# Shaping an antibody against a response regulator

The starting design is an antibody Fv modelled on a response regulator transcription factor from Actinomycetes.

Target sequence: PGRTTLAPAVADRLMQRLRSPHSSLTQRETEVLSLVAEGLSNQGIGRRLHLTEGTVKSHLARIFAKLGVESRTAAVATATDLGLIRR

Starting design: VH: QVQLVQSGAEVKKPGSSVKVSCKASGGTFSDSLVSWVRQAPGQGLEWMGRIITIFGMANYAQKFQGRVTITADKSTSTAYMELSSLRSEDTAVYYCARLDGFLEIFDNDPPYAVWGQGTAVTVSS VL: DIQMTQSPSSLSASVGDRVTITCRASQSIYKDLSWYQQKPGKAPKLLIYAAKNLQSGVPSRFSGSGSGTDFTLTITSLQPEDFATYYCQQRFIPPTTFGQGTKVEIK

The two are predicted to dock like this:
Amino acid sequence: PGRTTLAPAVADRLMQRLRSPHSSLTQRETEVLSLVAEGLSNQGIGRRLHLTEGTVKSHLARIFAKLGVESRTAAVATATDLGLIRR
Amino acid sequence: QVQLVQSGAEVKKPGSSVKVSCKASGGTFSDSLVSWVRQAPGQGLEWMGRIITIFGMANYAQKFQGRVTITADKSTSTAYMELSSLRSEDTAVYYCARLDGFLEIFDNDPPYAVWGQGTAVTVSS
Amino acid sequence: DIQMTQSPSSLSASVGDRVTITCRASQSIYKDLSWYQQKPGKAPKLLIYAAKNLQSGVPSRFSGSGSGTDFTLTITSLQPEDFATYYCQQRFIPPTTFGQGTKVEIK
Repeated sequence: PGRTTLAPAVADRLMQRLRSPHSSLTQRETEVLSLVAEGLSNQGIGRRLHLTEGTVKSHLARIFAKLGVESRTAAVATATDLGLIRR
Repeated sequence: QVQLVQSGAEVKKPGSSVKVSCKASGGTFSDSLVSWVRQAPGQGLEWMGRIITIFGMANYAQKFQGRVTITADKSTSTAYMELSSLRSEDTAVYYCARLDGFLEIFDNDPPYAVWGQGTAVTVSS
Repeated sequence: DIQMTQSPSSLSASVGDRVTITCRASQSIYKDLSWYQQKPGKAPKLLIYAAKNLQSGVPSRFSGSGSGTDFTLTITSLQPEDFATYYCQQRFIPPTTFGQGTKVEIK
């Protein structure tokens, strides 16, 4: 999981979009995504970070929108390929 | 039991625009991903774009970039797709689809997918 | 963009037959693949999500398998109501493209 390699053109488009301050991942979003990569449920992430499950979902919505992905698997793979998190 | 109800069929002239609506009945678009997919007569399904309703952020297929605008109105639980500079090859049935579970997809949380009934758009001179 | 290639484009089969449809992605999409059934004049219906998971209300004769680039939809005992066109869709990276479809005709 999270070992998918993005095509170079796709990676370039995503990095260009992520250069904007409003489009880059925040520190909190990076923390949430790192825990997704570890396999934690939304509830587990909430317990770890002292957030409600609803707040975790809000962070995931922002992460997915910023990365242009539609799944937790794609989010982890994309972020790992771009060097935004470590696996 | 969310249902997606789309606006009615339209006949358009080349060069004009069409705006198709997609209203969620019995629910809201919170935490929803709404996709727009079209199907020309006798052809397969073609993804046009999607919107993440909580932030109003849309992504479009490159083919439609510059001609399509996808928006959502949370207060009315309605998504819209507007396609401009219409051509005859834009004749198709346009579907909206809500792919619930987008933000909650975890191995134990199955997605819920609901499709609108489709809106036939005919572009003819 | 990720190309999704379905095989075959069409097939004819008898009631009771086992039918296999394949879908190949031009790059790894991990498990992020959905299968849809579409009958004439109707919207598509989700059958399988995340490659292997059966959507609620879908008969158990439908199953999905695969990961990475190669995926399969199987109908283990074809029924008359299974006459339809079947599409795969990668949901890994937008544009979340569809395969070209496989038309299944019942003899």

Numbering runs sequentially along each chain. All structures and effects come from comparing computed models, and none is measured.

Heavy-chain Ile52, Phe55, Met57, Phe102 and Leu103 lie against the target helix bearing Ala61, Arg62, Phe64 and Ala65. In the following target loop, Glu70 forms a salt bridge with light-chain Arg91, and Gly68 meets light-chain Pro94. Light-chain Phe92 and Ile93 reach the target's N-terminal stretch.

## The central helix and adjoining loop

Does heavy-chain Phe102→Tyr/Leu103→Glu, in CDR-H3, improve predicted affinity?

Result: No, predicted affinity drops. Both original residues touch target Phe64, and Leu103 also meets Ala61, but the variant has no reliable pose. A charge probably suits this nonpolar patch poorly, though the edits are not separated.

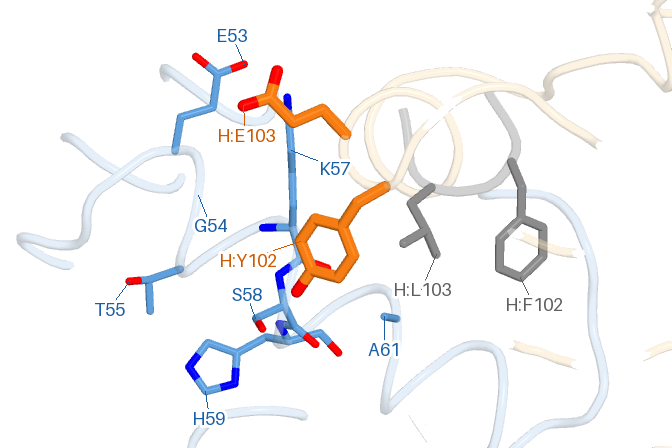
Heavy-chain Phe102→Tyr/Leu103→Glu overlaid on the earlier pose near target Lys57, Ser58 and Ala61, with old side chains gray, new ones orange and target residues blue. In every panel, a dashed line is a polar contact in that particular model; some don't hold up in repeat predictions, and the text doesn't count them.

Is heavy-chain Arg50→Gln, in CDR-H2, deleterious to modelled binding?

Result: Yes, it is predicted to be deleterious. Arg50 only grazes target Gly68, Val69 and Glu70, yet the model cannot place the glutamine variant with confidence. Positive charge near Glu70 may matter.

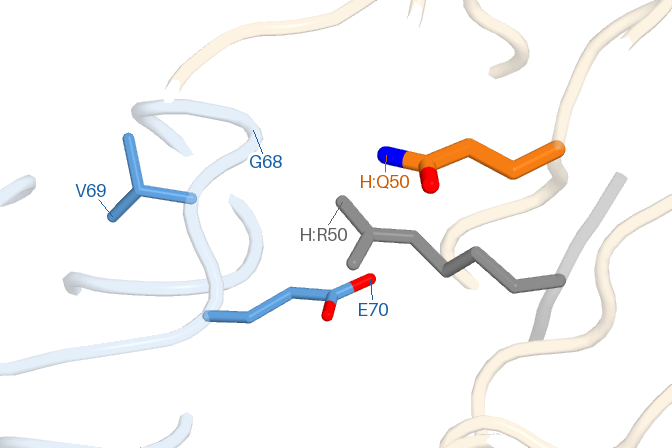
Heavy-chain Arg50→Gln beside target Gly68, Val69 and Glu70.

Can light-chain Thr96→Ser, in CDR-L3, be regarded as beneficial?

Result: No, it is inconsequential in the model. A faint contact with target Glu70 disappears, while contacts form elsewhere with target Ala7, Ser41 and Asn42. The threonine's methyl group seems dispensable.

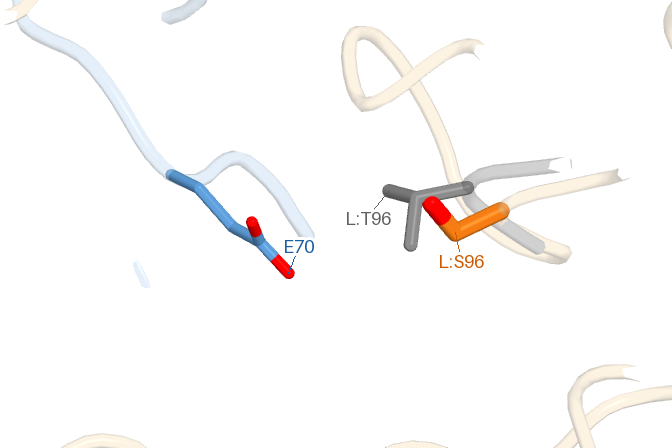
Light-chain Thr96→Ser near target Glu70.

Does heavy-chain Leu103→Ala improve predicted affinity?

Result: No, predicted affinity falls. Leucine rests on target Ala61 and Phe64, whereas alanine leaves the pose uncertain. A methyl group is probably too small to cover this patch.

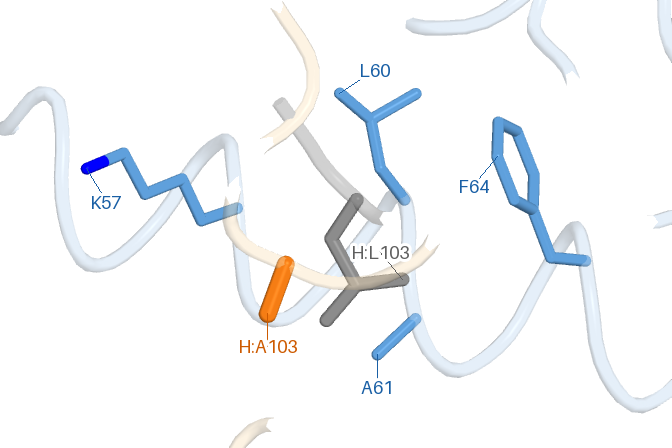
Heavy-chain Leu103→Ala overlaid on the earlier pose, with target Lys57, Leu60, Ala61 and Phe64.

Is light-chain Pro94→Val, in CDR-L3, deleterious to modelled binding?

Result: No, it is predicted to be highly advantageous, and the variant becomes the running best. Valine keeps the contact with target Gly68 and adds a backbone-to-backbone hydrogen bond, plausibly through the amide hydrogen that proline lacks. Heavy-chain Arg50 also gains a bond to the target Val69 backbone, though light-chain Asp32 loses its bond to target Ser71.

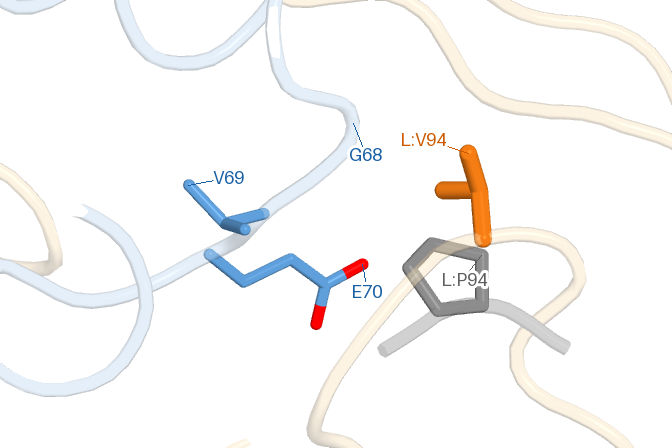
Light-chain Pro94→Val beside target Gly68, Val69 and Glu70.

Can light-chain Arg91→Tyr, in the same loop, be considered beneficial?

Result: No, it is predicted to be detrimental. The salt bridge to target Glu70 gives way to a glancing contact. A neutral ring apparently cannot replace the charge pairing.

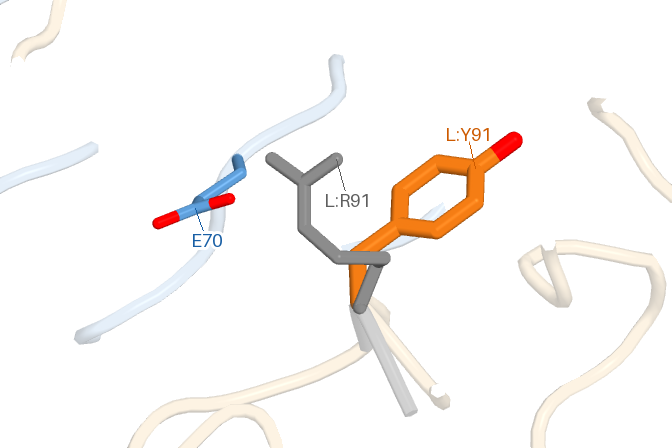
Light-chain Arg91→Tyr facing target Glu70.

## CDR-H3 and the light-chain loops

Does heavy-chain Leu103→Ile/light-chain Gln27→Glu raise predicted affinity?

Result: No, predicted affinity drops. In the running best, Leu103 touches target Lys57, Leu60, Ala61 and Phe64, and its backbone bonds to target Asn42. Isoleucine, branching closer to the backbone, loses Leu60 and Ala61. Glu27, in CDR-L1, retains the glutamine's contacts with target Leu6 and Ala7, which suggests, without proving, that position 103 is responsible.

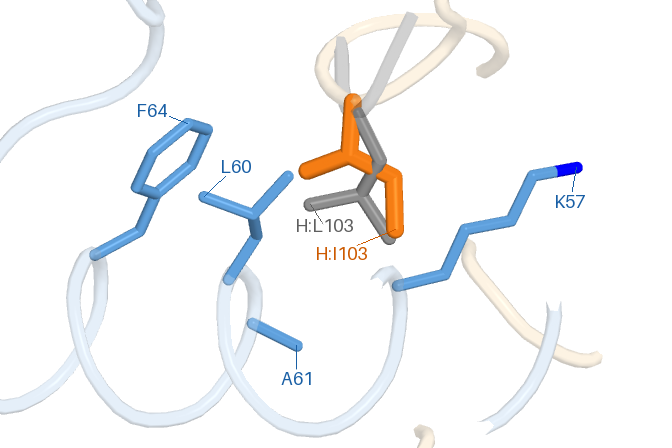
Heavy-chain Leu103→Ile against target Lys57, Leu60, Ala61 and Phe64.

Is heavy-chain Leu103→Ser/light-chain Ser28→Asn/Thr96→Arg deleterious?

Result: Yes, modelled binding is far worse. Ser103 merely brushes target Lys57, and Asn28 trades packing on target Thr4 for a faint contact with Thr5. Arg96 gains a salt bridge to target Glu70, but heavy-chain Glu104 loses one to Lys57. The vacated nonpolar patch is a likely contributor.

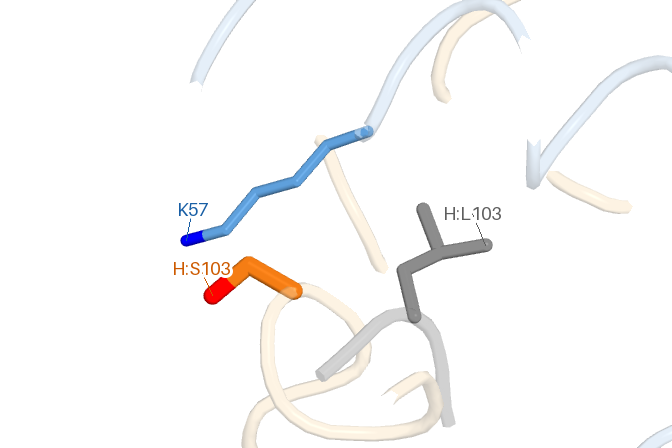
Heavy-chain Leu103→Ser near target Lys57, with the old binder overlaid on the new pose.

Can heavy-chain Ile105→Asp/light-chain Tyr30→Gly be regarded as beneficial?

Result: Yes, the pair is predicted to be beneficial and joins the running best. Ile105 simply lies against target Ser41 and Arg72. Aspartate hydrogen-bonds to target Asn42 and forms a salt bridge with Arg72, which seems to suit this polar site despite the like charge of target Glu53 nearby. Gly30, in CDR-L1, gives up tyrosine's contact with target Thr4. Neither edit is tested alone.

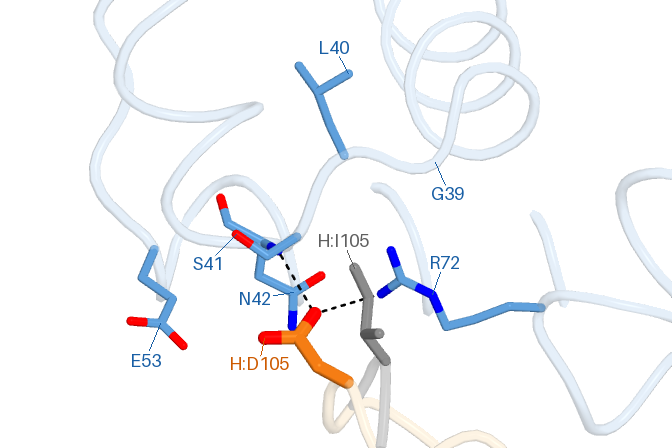
Heavy-chain Ile105→Asp among target Ser41, Asn42, Glu53 and Arg72.

Does heavy-chain Leu103→Trp improve predicted affinity?

Result: No, predicted affinity declines. Tryptophan keeps target Lys57 and Leu60 and adds a backbone bond to Arg72, but loses Ala61 and Phe64. Fit appears to count for more than bulk.

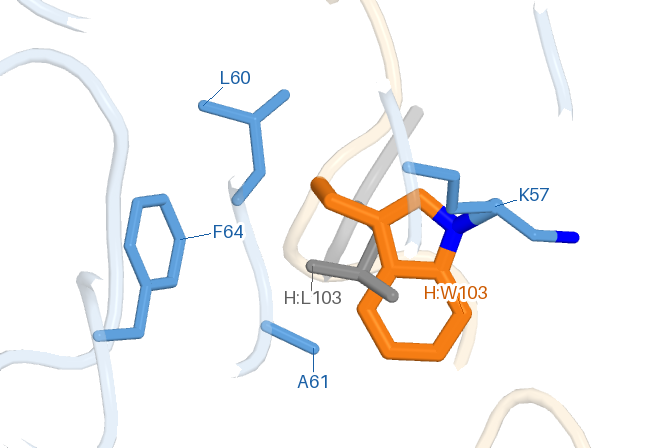
Heavy-chain Leu103→Trp against target Lys57, Leu60, Ala61 and Phe64.

Is heavy-chain Phe102→Tyr/Asp105→Asn/light-chain Ile93→Leu deleterious?

Result: No, it is neutral in the model, and the running best stands. Tyr102 still rests on target Phe64. Asn105 replaces the salt bridge with hydrogen bonds to target Gln43 and Arg72 and removes the like charge near Glu53. Leu93, in CDR-L3, shifts from target Val10 to Gly68. This tolerance of tyrosine points toward Glu103 as the earlier problem, although the background differs.

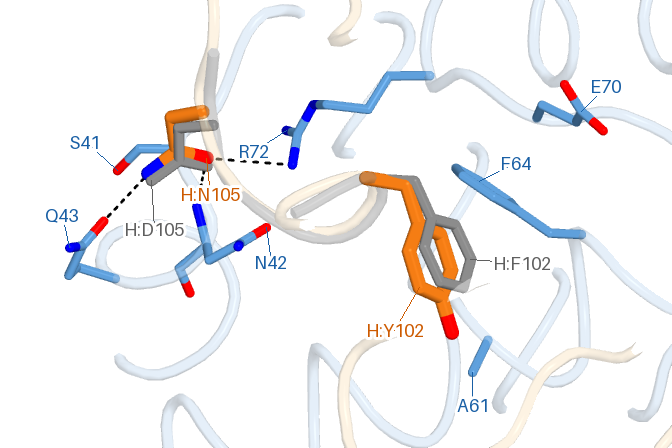
Heavy-chain Phe102→Tyr/Asp105→Asn with target Asn42, Gln43, Phe64 and Arg72.

Can heavy-chain Asn59→Gln/Asp105→Pro/light-chain Arg91→Gly be considered beneficial?

Result: No, it is predicted to be highly detrimental. Gln59, in CDR-H2, preserves the bond to the target Ala65 backbone. However, Pro105 loses the links to target Asn42 and Arg72, and Gly91 loses the salt bridge to target Glu70. Both losses probably contribute.

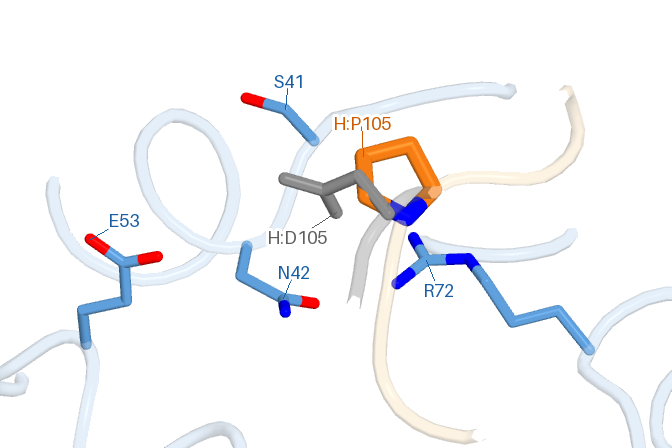
Heavy-chain Asp105→Pro near target Ser41, Asn42, Glu53 and Arg72.

Does heavy-chain Phe102→Glu raise predicted affinity?

Result: No, predicted affinity drops. Glutamate leaves target Phe64 and bonds to the backbone of target Glu70 and Arg72. Those polar contacts apparently do not repay the lost aromatic packing.

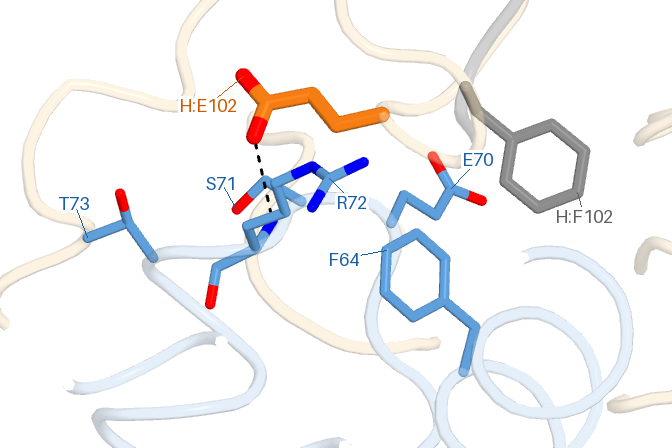
Heavy-chain Phe102→Glu near target Phe64, Glu70, Ser71 and Arg72.

## Around the edges of the site

Is heavy-chain Ser35→Lys, in CDR-H1, deleterious to modelled binding?

Result: No, it is predicted to be neutral. Serine only skims target Glu70, and lysine makes no lasting contact, so the added charge finds no target partner.

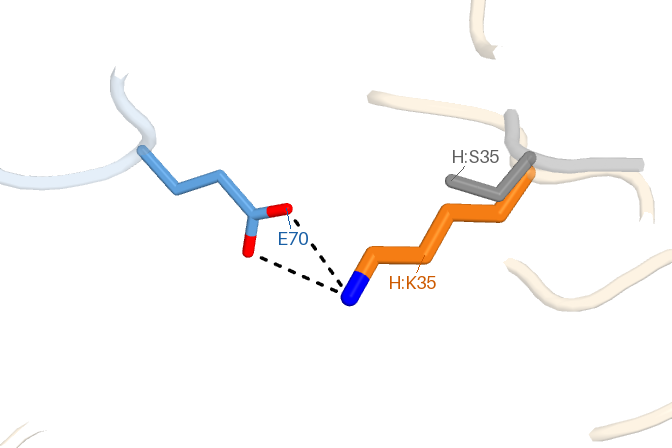
Heavy-chain Ser35→Lys near target Glu70.

Can light-chain Asp32→Phe/Phe92→Leu/Ile93→Leu be regarded as beneficial?

Result: Yes, it is predicted to be beneficial and becomes the running best. In CDR-L1, Asp32 makes little contact, whereas phenylalanine covers target Thr4, Thr73 and Ala74. The smaller Leu92 keeps target Thr4 and Ala74 but releases Leu6 and Ala77, while Leu93 moves from target Val10 to Leu14 and Gly68. Light-chain Ser28 gains bonds to the backbone of target Arg3 and Thr5. The gain may reflect better shared packing, and no single edit can claim it.

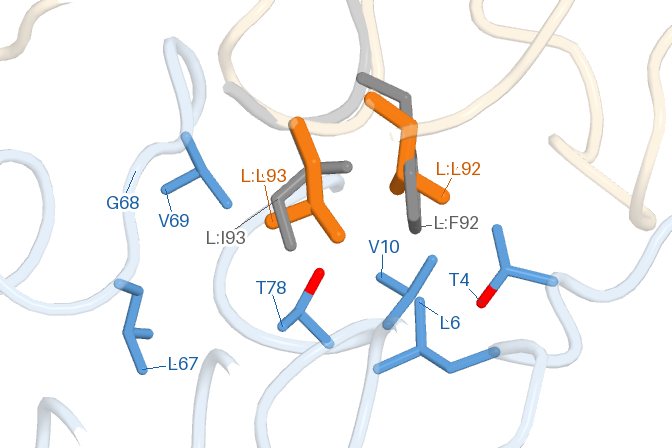
Light-chain Phe92→Leu/Ile93→Leu among target Thr4, Leu6, Val10 and Gly68.

Does heavy-chain Met57→Ala, in CDR-H2, improve predicted affinity?

Result: No, predicted affinity is steady, and the edit is not kept. Methionine spans target Ala61, Arg62 and Ala65, while alanine scarcely reaches Ala65. The contacts do not explain why this costs so little.

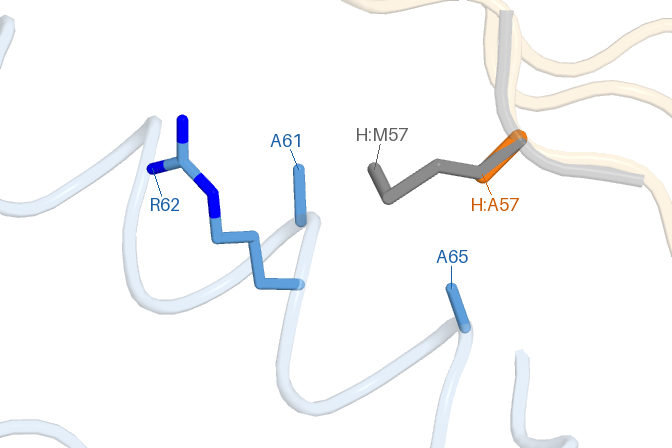
Heavy-chain Met57→Ala beside target Ala61, Arg62 and Ala65.

## The whole interface

The overall best carries heavy-chain Ile105→Asp and light-chain Tyr30→Gly/Asp32→Phe/Phe92→Leu/Ile93→Leu/Pro94→Val. It is predicted to bind far better than the starting design, with a confidently modelled interface.

Final design: VH: QVQLVQSGAEVKKPGSSVKVSCKASGGTFSDSLVSWVRQAPGQGLEWMGRIITIFGMANYAQKFQGRVTITADKSTSTAYMELSSLRSEDTAVYYCARLDGFLEDFDNDPPYAVWGQGTAVTVSS VL: DIQMTQSPSSLSASVGDRVTITCRASQSIGKFLSWYQQKPGKAPKLLIYAAKNLQSGVPSRFSGSGSGTDFTLTITSLQPEDFATYYCQQRLLVPTTFGQGTKVEIK

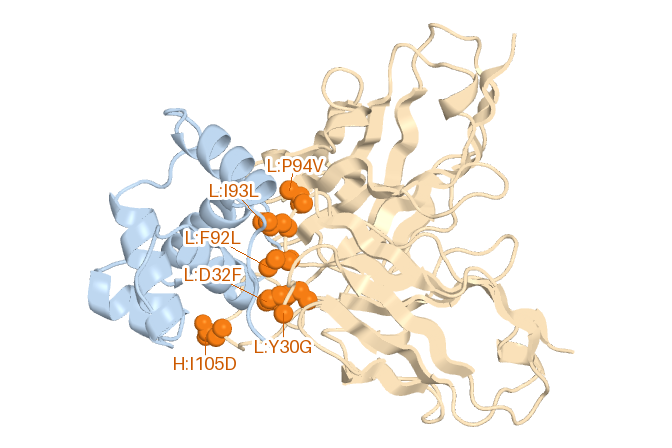
The final complex, with the target pale blue, the binder pale orange and side chains that differ from the start as orange spheres.

## What this target wants

On the nonpolar patch around target Phe64, the predictions favor leucine at heavy-chain 103 and an aromatic ring at heavy-chain 102. Along the target's Gly68–Glu70 loop, they favor arginines at heavy-chain 50 and light-chain 91, and valine, with its free backbone amide, at light-chain 94.

Beside target Asn42, they favor a small hydrogen-bonding side chain at heavy-chain 105, either aspartate or apparently asparagine. Its salt bridge to target Arg72 is absent from the final model and may be dispensable. Light-chain Phe32, Leu92 and Leu93 are favored as a group, supplying nonpolar packing around target Thr4, Leu14 and Ala74. Heavy-chain 35 and 57 and light-chain 96 tolerate the single edits tried.

The predictions argue against shrinking, enlarging or rebranching heavy-chain Leu103, placing acidic residues at heavy-chain 102 or 103, removing either arginine near target Glu70, or keeping proline at light-chain 94.